Client: The target is gamma-aminobutyric acid receptor-associated protein-like 2, from Percomorphaceae.

Target sequence: MKWMFKEDHSLEHRCVESAKIRNKYPDRVPVIVEKVSGSQIVDIDKRKYLVPSDITVAQFMWIIRKRIQLPSEKAIFLFVDKTVPQSSLTMGQLYDKEKDEDGFLYVAYSGENTFG

Starting minibinder: QDFIKMSDEEILRRIRRGDRRFIRAFRRFARANGLELPSMIKFLEAQVRAARAGEADSAYVFQRQ

Consultant: Every structure and binding outcome we discuss is computed, not measured.

Client: Binder Asn33 hydrogen-bonds to target Arg65, and binder Gln47 grazes target Ile63. What is the impact of N33M/Q47Y on binding strength?

Consultant: Predicted binding strength decreases, so the starting design remains the running best. Met33 rests against target Trp62 and Tyr47 against target Ile63, which binder Ala59 stops packing against. The new packing may not repay the lost hydrogen bond, though either mutation could be responsible.

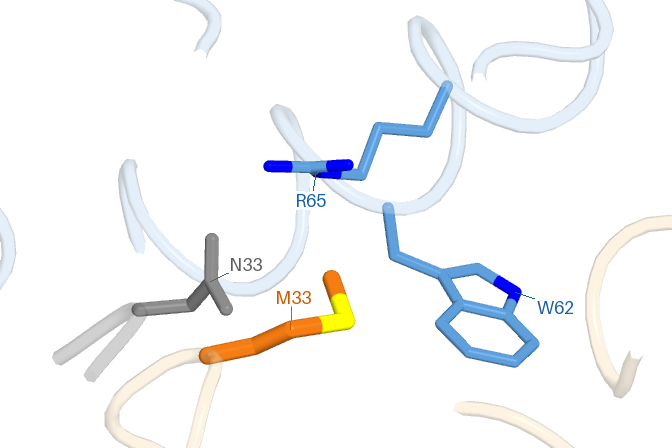
N33M is shown with target Trp62 and Arg65, the old side chain in gray, the new in orange and target residues in blue. The close-ups each come from a single predicted structure, whose polar contacts are dashed; the text counts only contacts that most of the models share.

Client: Binder Ile4, in a loop, nestles among target Trp62, Arg65, Lys66 and Gln69, with a backbone hydrogen bond to Lys66. Does I4H do anything to binding at all?

Consultant: Yes, it weakens predicted binding and is dropped. The variant cannot be placed reliably, but a polar ring plausibly suits this site less than a branched hydrocarbon does.

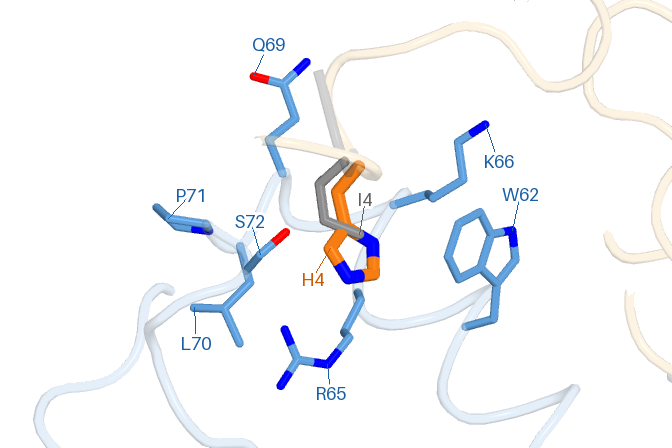
I4H is shown with target residues including Trp62, Arg65, Lys66 and Gln69.

Client: L35I/F62I changes two binder loop residues: Leu35, against target Ala58 and Gln59, and Phe62, against target Tyr49. Does it bind more poorly than the running best, as my colleague thinks?

Consultant: Yes, the predictions agree, and neither mutation stays. With no trustworthy bound arrangement, the cause is uncertain: altered branching or the missing ring could each disturb the fit.

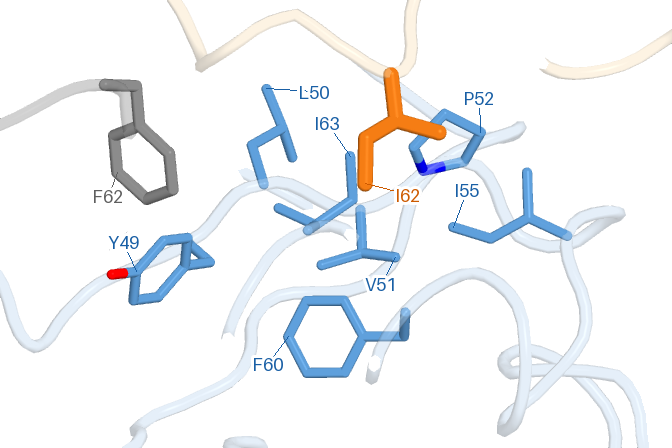
F62I is laid onto the earlier design's pose, with target residues including Tyr49, Leu50 and Ile63.

Client: Binder Gln47, in the third helix, only brushes target Ile63. Is Q47R likely to make the binder stickier?

Consultant: Yes, it is predicted to be stickier and becomes the running best. Arg47 lightly touches target Trp62, Ile63 and Lys66, while binder Asp8 loses its salt bridge to that lysine. Arginine's reach may help, but such faint contacts explain little.

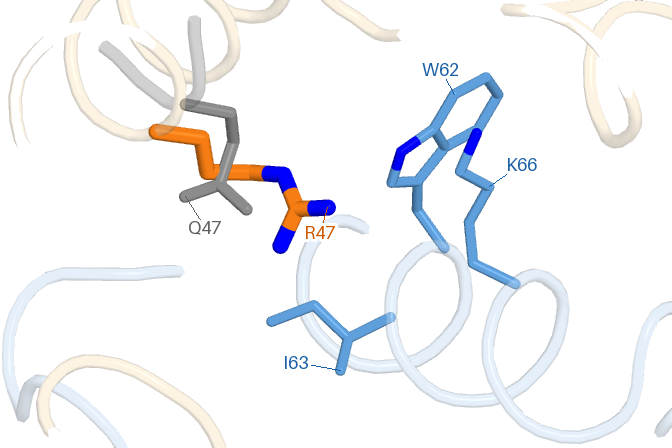
Q47R is shown with target Trp62, Ile63 and Lys66.

Client: Binder Arg64, in the tail, skims target Lys48. Identify the impact of R64F.

Consultant: Computed binding is essentially unaffected, so Arg64 stays. Phe64 lies against target Phe5, His9, His13, Glu17 and Lys48. These added contacts bring no evident gain, perhaps because pinning down a flexible tail has its own cost.

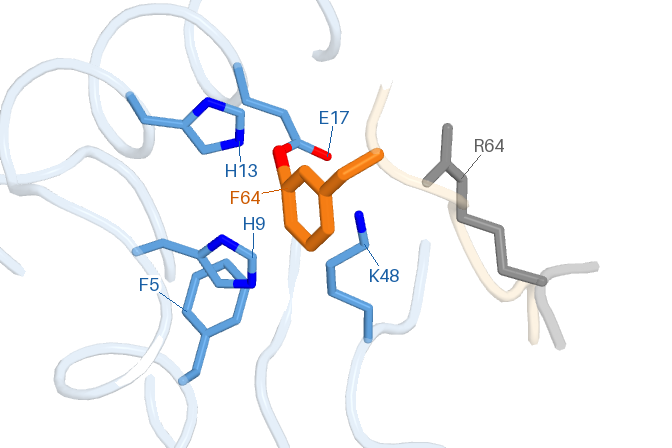
R64F is shown with target Phe5, His9, His13, Glu17 and Lys48, the old binder laid onto the new pose.

Client: Binder Phe43, in the third helix, presses against target Ile55, Gln59, Trp62 and Ile63, while binder Arg47 grazes target Trp62, Ile63 and Lys66. Does F43L/R47L do anything?

Consultant: Yes, it greatly weakens predicted binding and is discarded. Leu43 keeps only target Gln59 and Trp62, and Leu47 just brushes target Ile63. Binder Asp8 regains its bridge to target Lys66, and binder Phe62 meets target Arg67. Leucine probably underfills the ring's hydrophobic site, though losing the arginine may also matter.

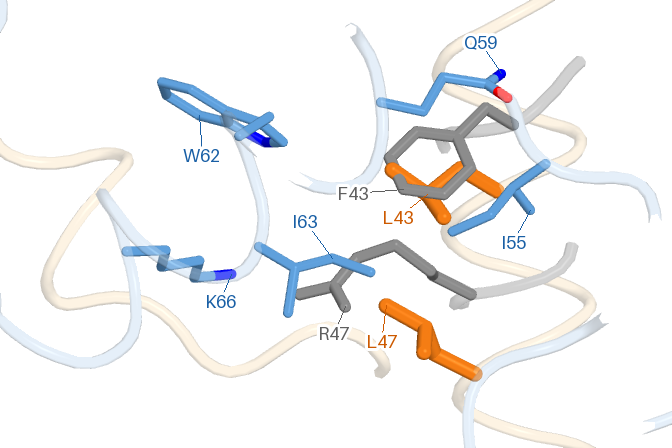
F43L/R47L is shown with target Ile55, Gln59, Trp62, Ile63 and Lys66.

Client: V61T changes binder Val61, a loop residue against target Tyr49. My colleague expects poorer binding than the running best. What is your opinion?

Consultant: Modelled binding is comparable, and Val61 stays. Thr61 keeps the contact with target Tyr49, presumably because threonine has nearly valine's shape despite its hydroxyl.

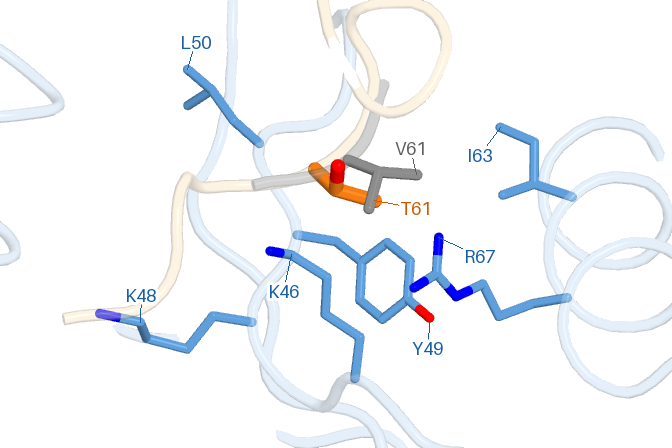
V61T is shown with target residues including Lys46, Lys48 and Tyr49.

Client: Binder Phe43 sits against target Ile55, Gln59, Trp62 and Ile63, and binder Val61 against target Tyr49. Is F43Y/V61A likely to be stickier?

Consultant: No, it is predicted to be far less sticky, and both mutations are dropped. Its placement is too uncertain to assign contacts. Burying a hydroxyl in a hydrophobic site could be costly, as could shortening the valine, but the effects cannot be separated.

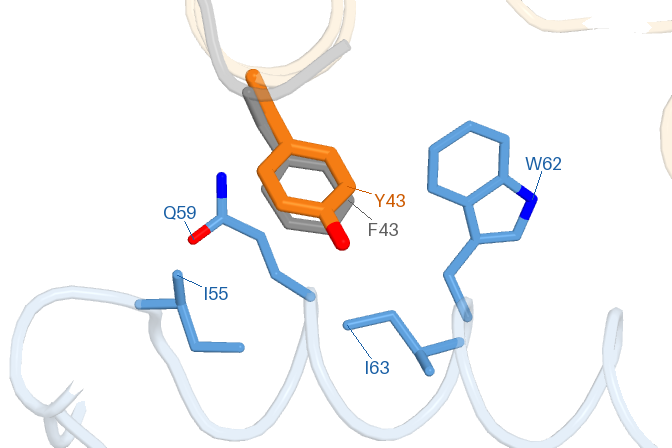
F43Y is shown with target Ile55, Gln59, Trp62 and Ile63.

Client: Binder Ala46, in the third helix, has no lasting target contact, and Ala59, in the fourth, skims target Leu50, Val51 and Pro52. What is the impact of A46R/A59G?

Consultant: Predicted binding strength increases, and both join Q47R in the running best. Arg46 leans on target Pro52 and forms a salt bridge with target Asp54. Gly59 brushes target Arg28 and Leu50, and binder Asp57 pairs with target Arg67. The charge pairing is a plausible reason, but glycine's backbone freedom could also contribute.

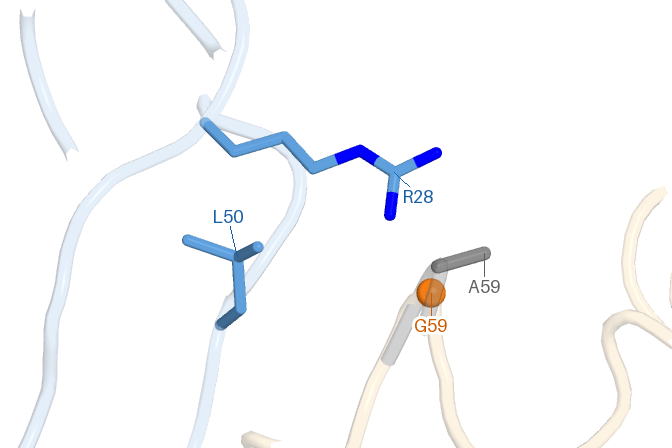
A59G is shown with target Arg28 and Leu50.

Client: Binder Phe29, in the second helix, contacts target Trp62 and Ser72. Does F29W change binding at all?

Consultant: Yes, it greatly strengthens predicted binding and is carried forward. Trp29 keeps both contacts, adds target Arg65 and hydrogen-bonds to the backbone of target Ser72. Binder Asp2 gains contact with target Pro71, while binder Asp57 loses its salt bridge. The indole likely suits this spot by offering a broader face and an NH donor, which phenylalanine lacks.

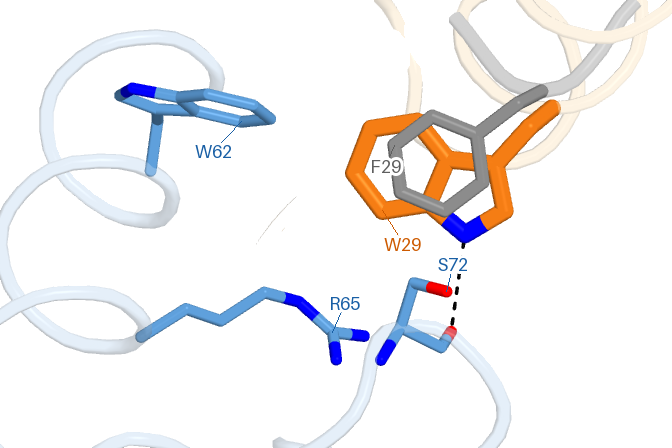
F29W is shown with target Trp62, Arg65 and Ser72.

Client: D8A changes binder Asp8, in the first helix, which now hydrogen-bonds to target Trp62 and again pairs with target Lys66. Is my colleague right to expect poorer binding?

Consultant: Yes, computed binding is weaker, so Asp8 stays. Ala8 makes no persistent contact, and binder Ile4 loses its packing against target Leu70. The likely cost is the carboxylate, since a methyl group can neither accept a hydrogen bond nor balance lysine's charge.

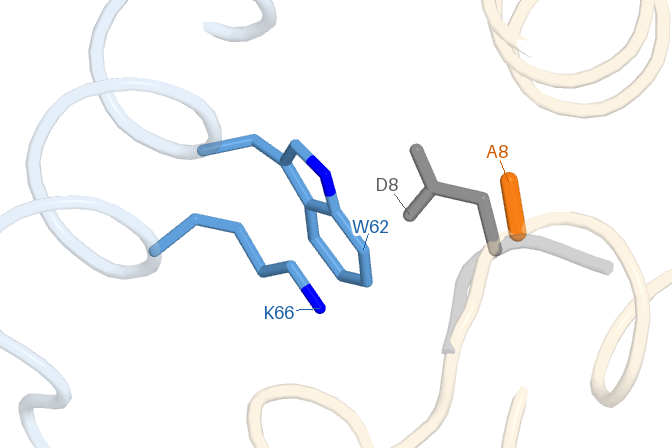
D8A is shown with target Trp62 and Lys66.

Client: Binder Trp29 engages target Trp62, Arg65 and Ser72, and binder Arg47 now rests on that same Trp62. Is W29F/R47Q likely to be stickier?

Consultant: No, it is expected to be far less sticky, so the running best stands. Phe29 loses target Arg65 and the hydrogen bond to target Ser72, and Gln47 merely grazes target Ile63. Binder Asp2, Ile4 and Arg46 lose packing against target Pro71, Leu70 and Pro52, respectively. New contacts from binder Asp57 to target Lys24 and Tyr25 apparently cannot offset undoing two mutations that each helped alone.

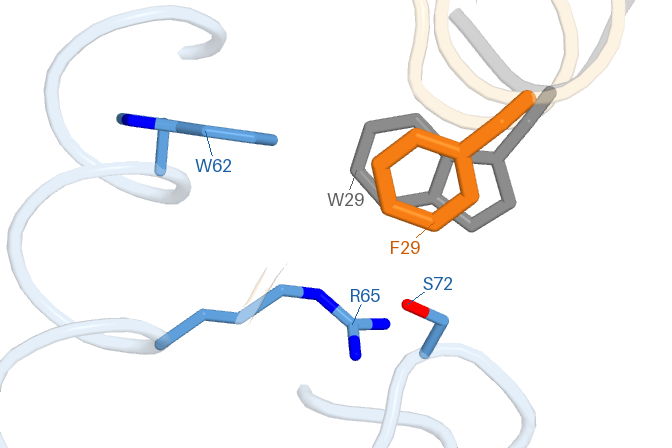
W29F is shown with target Trp62, Arg65 and Ser72.

Client: Binder Ser7, just before the first helix, lightly touches target Lys66. Identify the impact of S7L.

Consultant: Predicted binding strength decreases, so Ser7 stays. Leu7 touches that lysine just as faintly, and binder Arg46 loses its packing against target Pro52. The local contacts don't explain this; serine may cap the helix, which leucine's side chain cannot do.

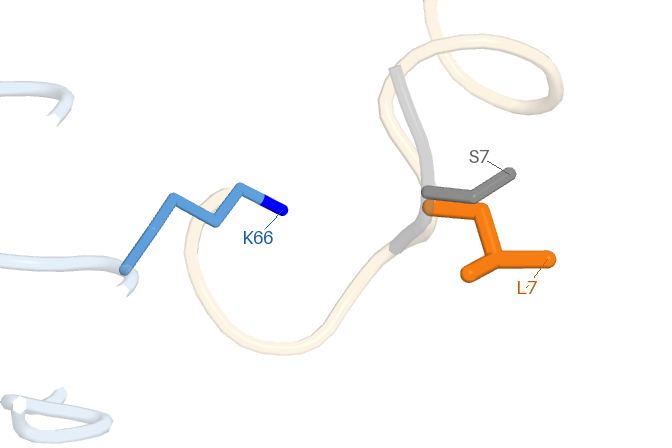
S7L is shown with target Lys66.

Client: Binder Lys5, in the opening loop, brushes target Gln69. Does K5S do anything?

Consultant: Not really, it is predicted to be neutral and is not kept. Ser5 has no stable contact, though binder Phe3 gains a backbone hydrogen bond to target Ser72. The lysine probably contributes little.

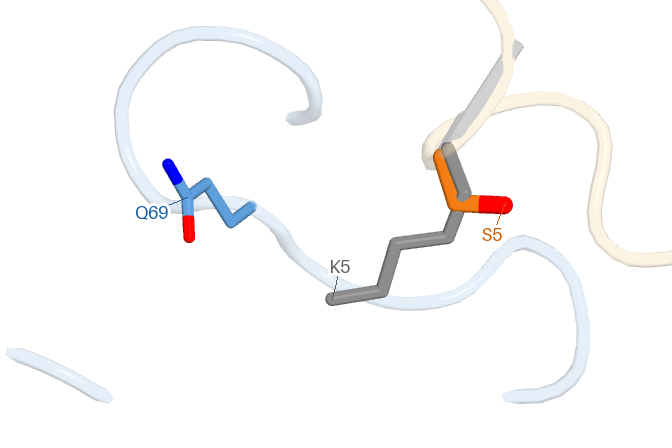
K5S is shown with target Gln69.

Client: R64E changes binder Arg64, which currently has no consistent target contact. Does it bind more poorly, as my colleague suspects?

Consultant: No, modelled binding is comparable, and Arg64 remains. Glu64 forms a salt bridge with target Lys48 but sits near the negative target Glu17. Attraction and repulsion may cancel or, since phenylalanine is neutral too, this position may simply matter little.

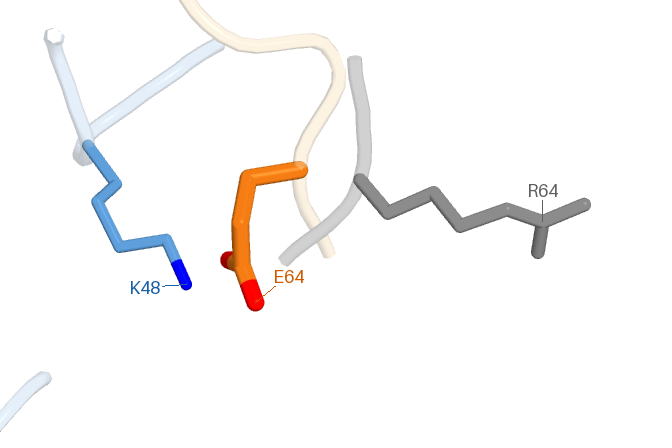
R64E is shown with target Lys48.

Client: Binder Ser58, in the fourth helix, skims target Arg28 and Leu50. Is S58R likely to make the binder stickier?

Consultant: No, predicted binding is about unchanged, so Ser58 stays. Arg58 finds no regular partner, suggesting that serine's faint contacts are dispensable.

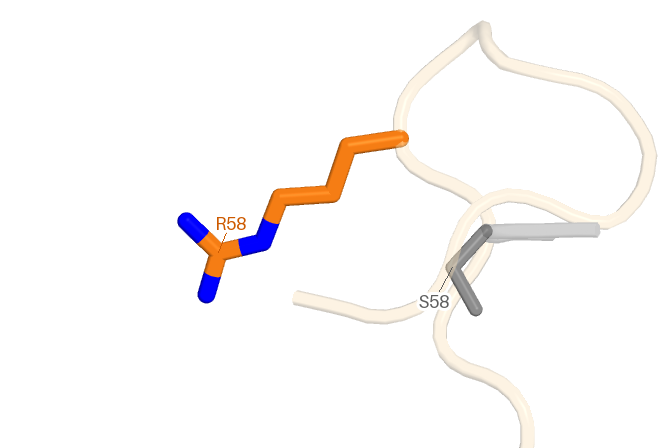
S58R is shown with the old binder laid onto the new pose and no target residue close enough to draw.

Client: Binder Gly34, in a loop, grazes target Ala58 and Ser87, while binder Gln65 currently has no lasting contact. What is the impact of G34A/Q65R?

Consultant: Computed binding is essentially unaffected, and neither is kept. Ala34 makes the same light contacts and the new terminal arginine stays unengaged, although binder Asp57 pairs with target Arg67. Both mutated positions seem peripheral.

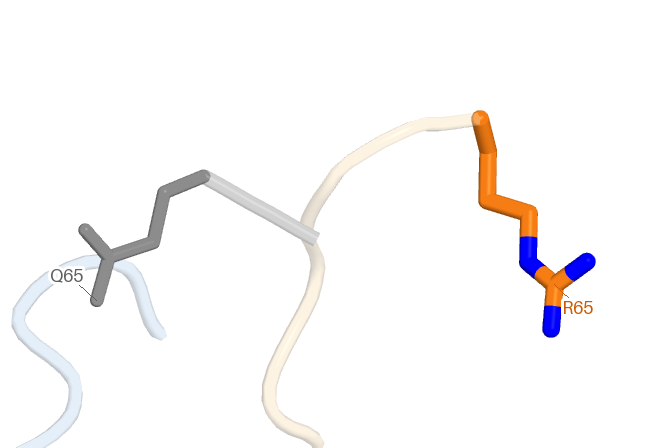
Q65R is shown with the old binder laid onto the new pose and no target residue near enough to appear.

Client: Which design is best overall?

Consultant: The one carrying F29W/A46R/Q47R/A59G. It is predicted to bind far better than the start, and its interface is modelled with confidence.

Final sequence: QDFIKMSDEEILRRIRRGDRRFIRAFRRWARANGLELPSMIKFLERRVRAARAGEADSGYVFQRQ

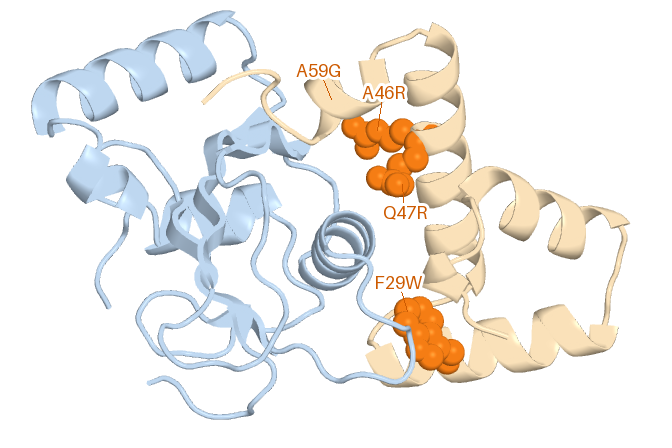
The whole final complex shows the target in pale blue, the binder in pale orange and side chains that differ from the start as orange spheres.

Client: What does this target want from a binder?

Consultant: The predictions favor a hydrophobic cradle around target Trp62, built from binder Phe3, Ile4, Ile11, Phe26, Trp29, Met40, Phe43 and Leu44. Tryptophan at binder position 29, offering both packing and a hydrogen bond, gives the largest isolated gain. Position 4 prefers isoleucine to histidine, and position 47 prefers arginine to glutamine. Position 43 appears to want phenylalanine, although both replacements come paired with other mutations.

Around that core, they favor polar partners: binder Asp8 for target Trp62 and Lys66 and, on evidence from paired mutations only, binder Asn33 for target Arg65 and binder Arg46, introduced with Gly59, for target Asp54. Binder Val61 and Phe62 cover the target strand around Tyr49, where threonine can stand in for the valine.

They argue against removing the binder's Asp8 carboxylate, putting leucine at position 7, or combining isoleucines at 35 and 62, and probably against making the cradle's side chains smaller or more polar where no hydrogen-bond partner is available. The mutations at binder positions 5, 34, 58, 64 and 65 leave predicted binding about the same, even when they add contacts.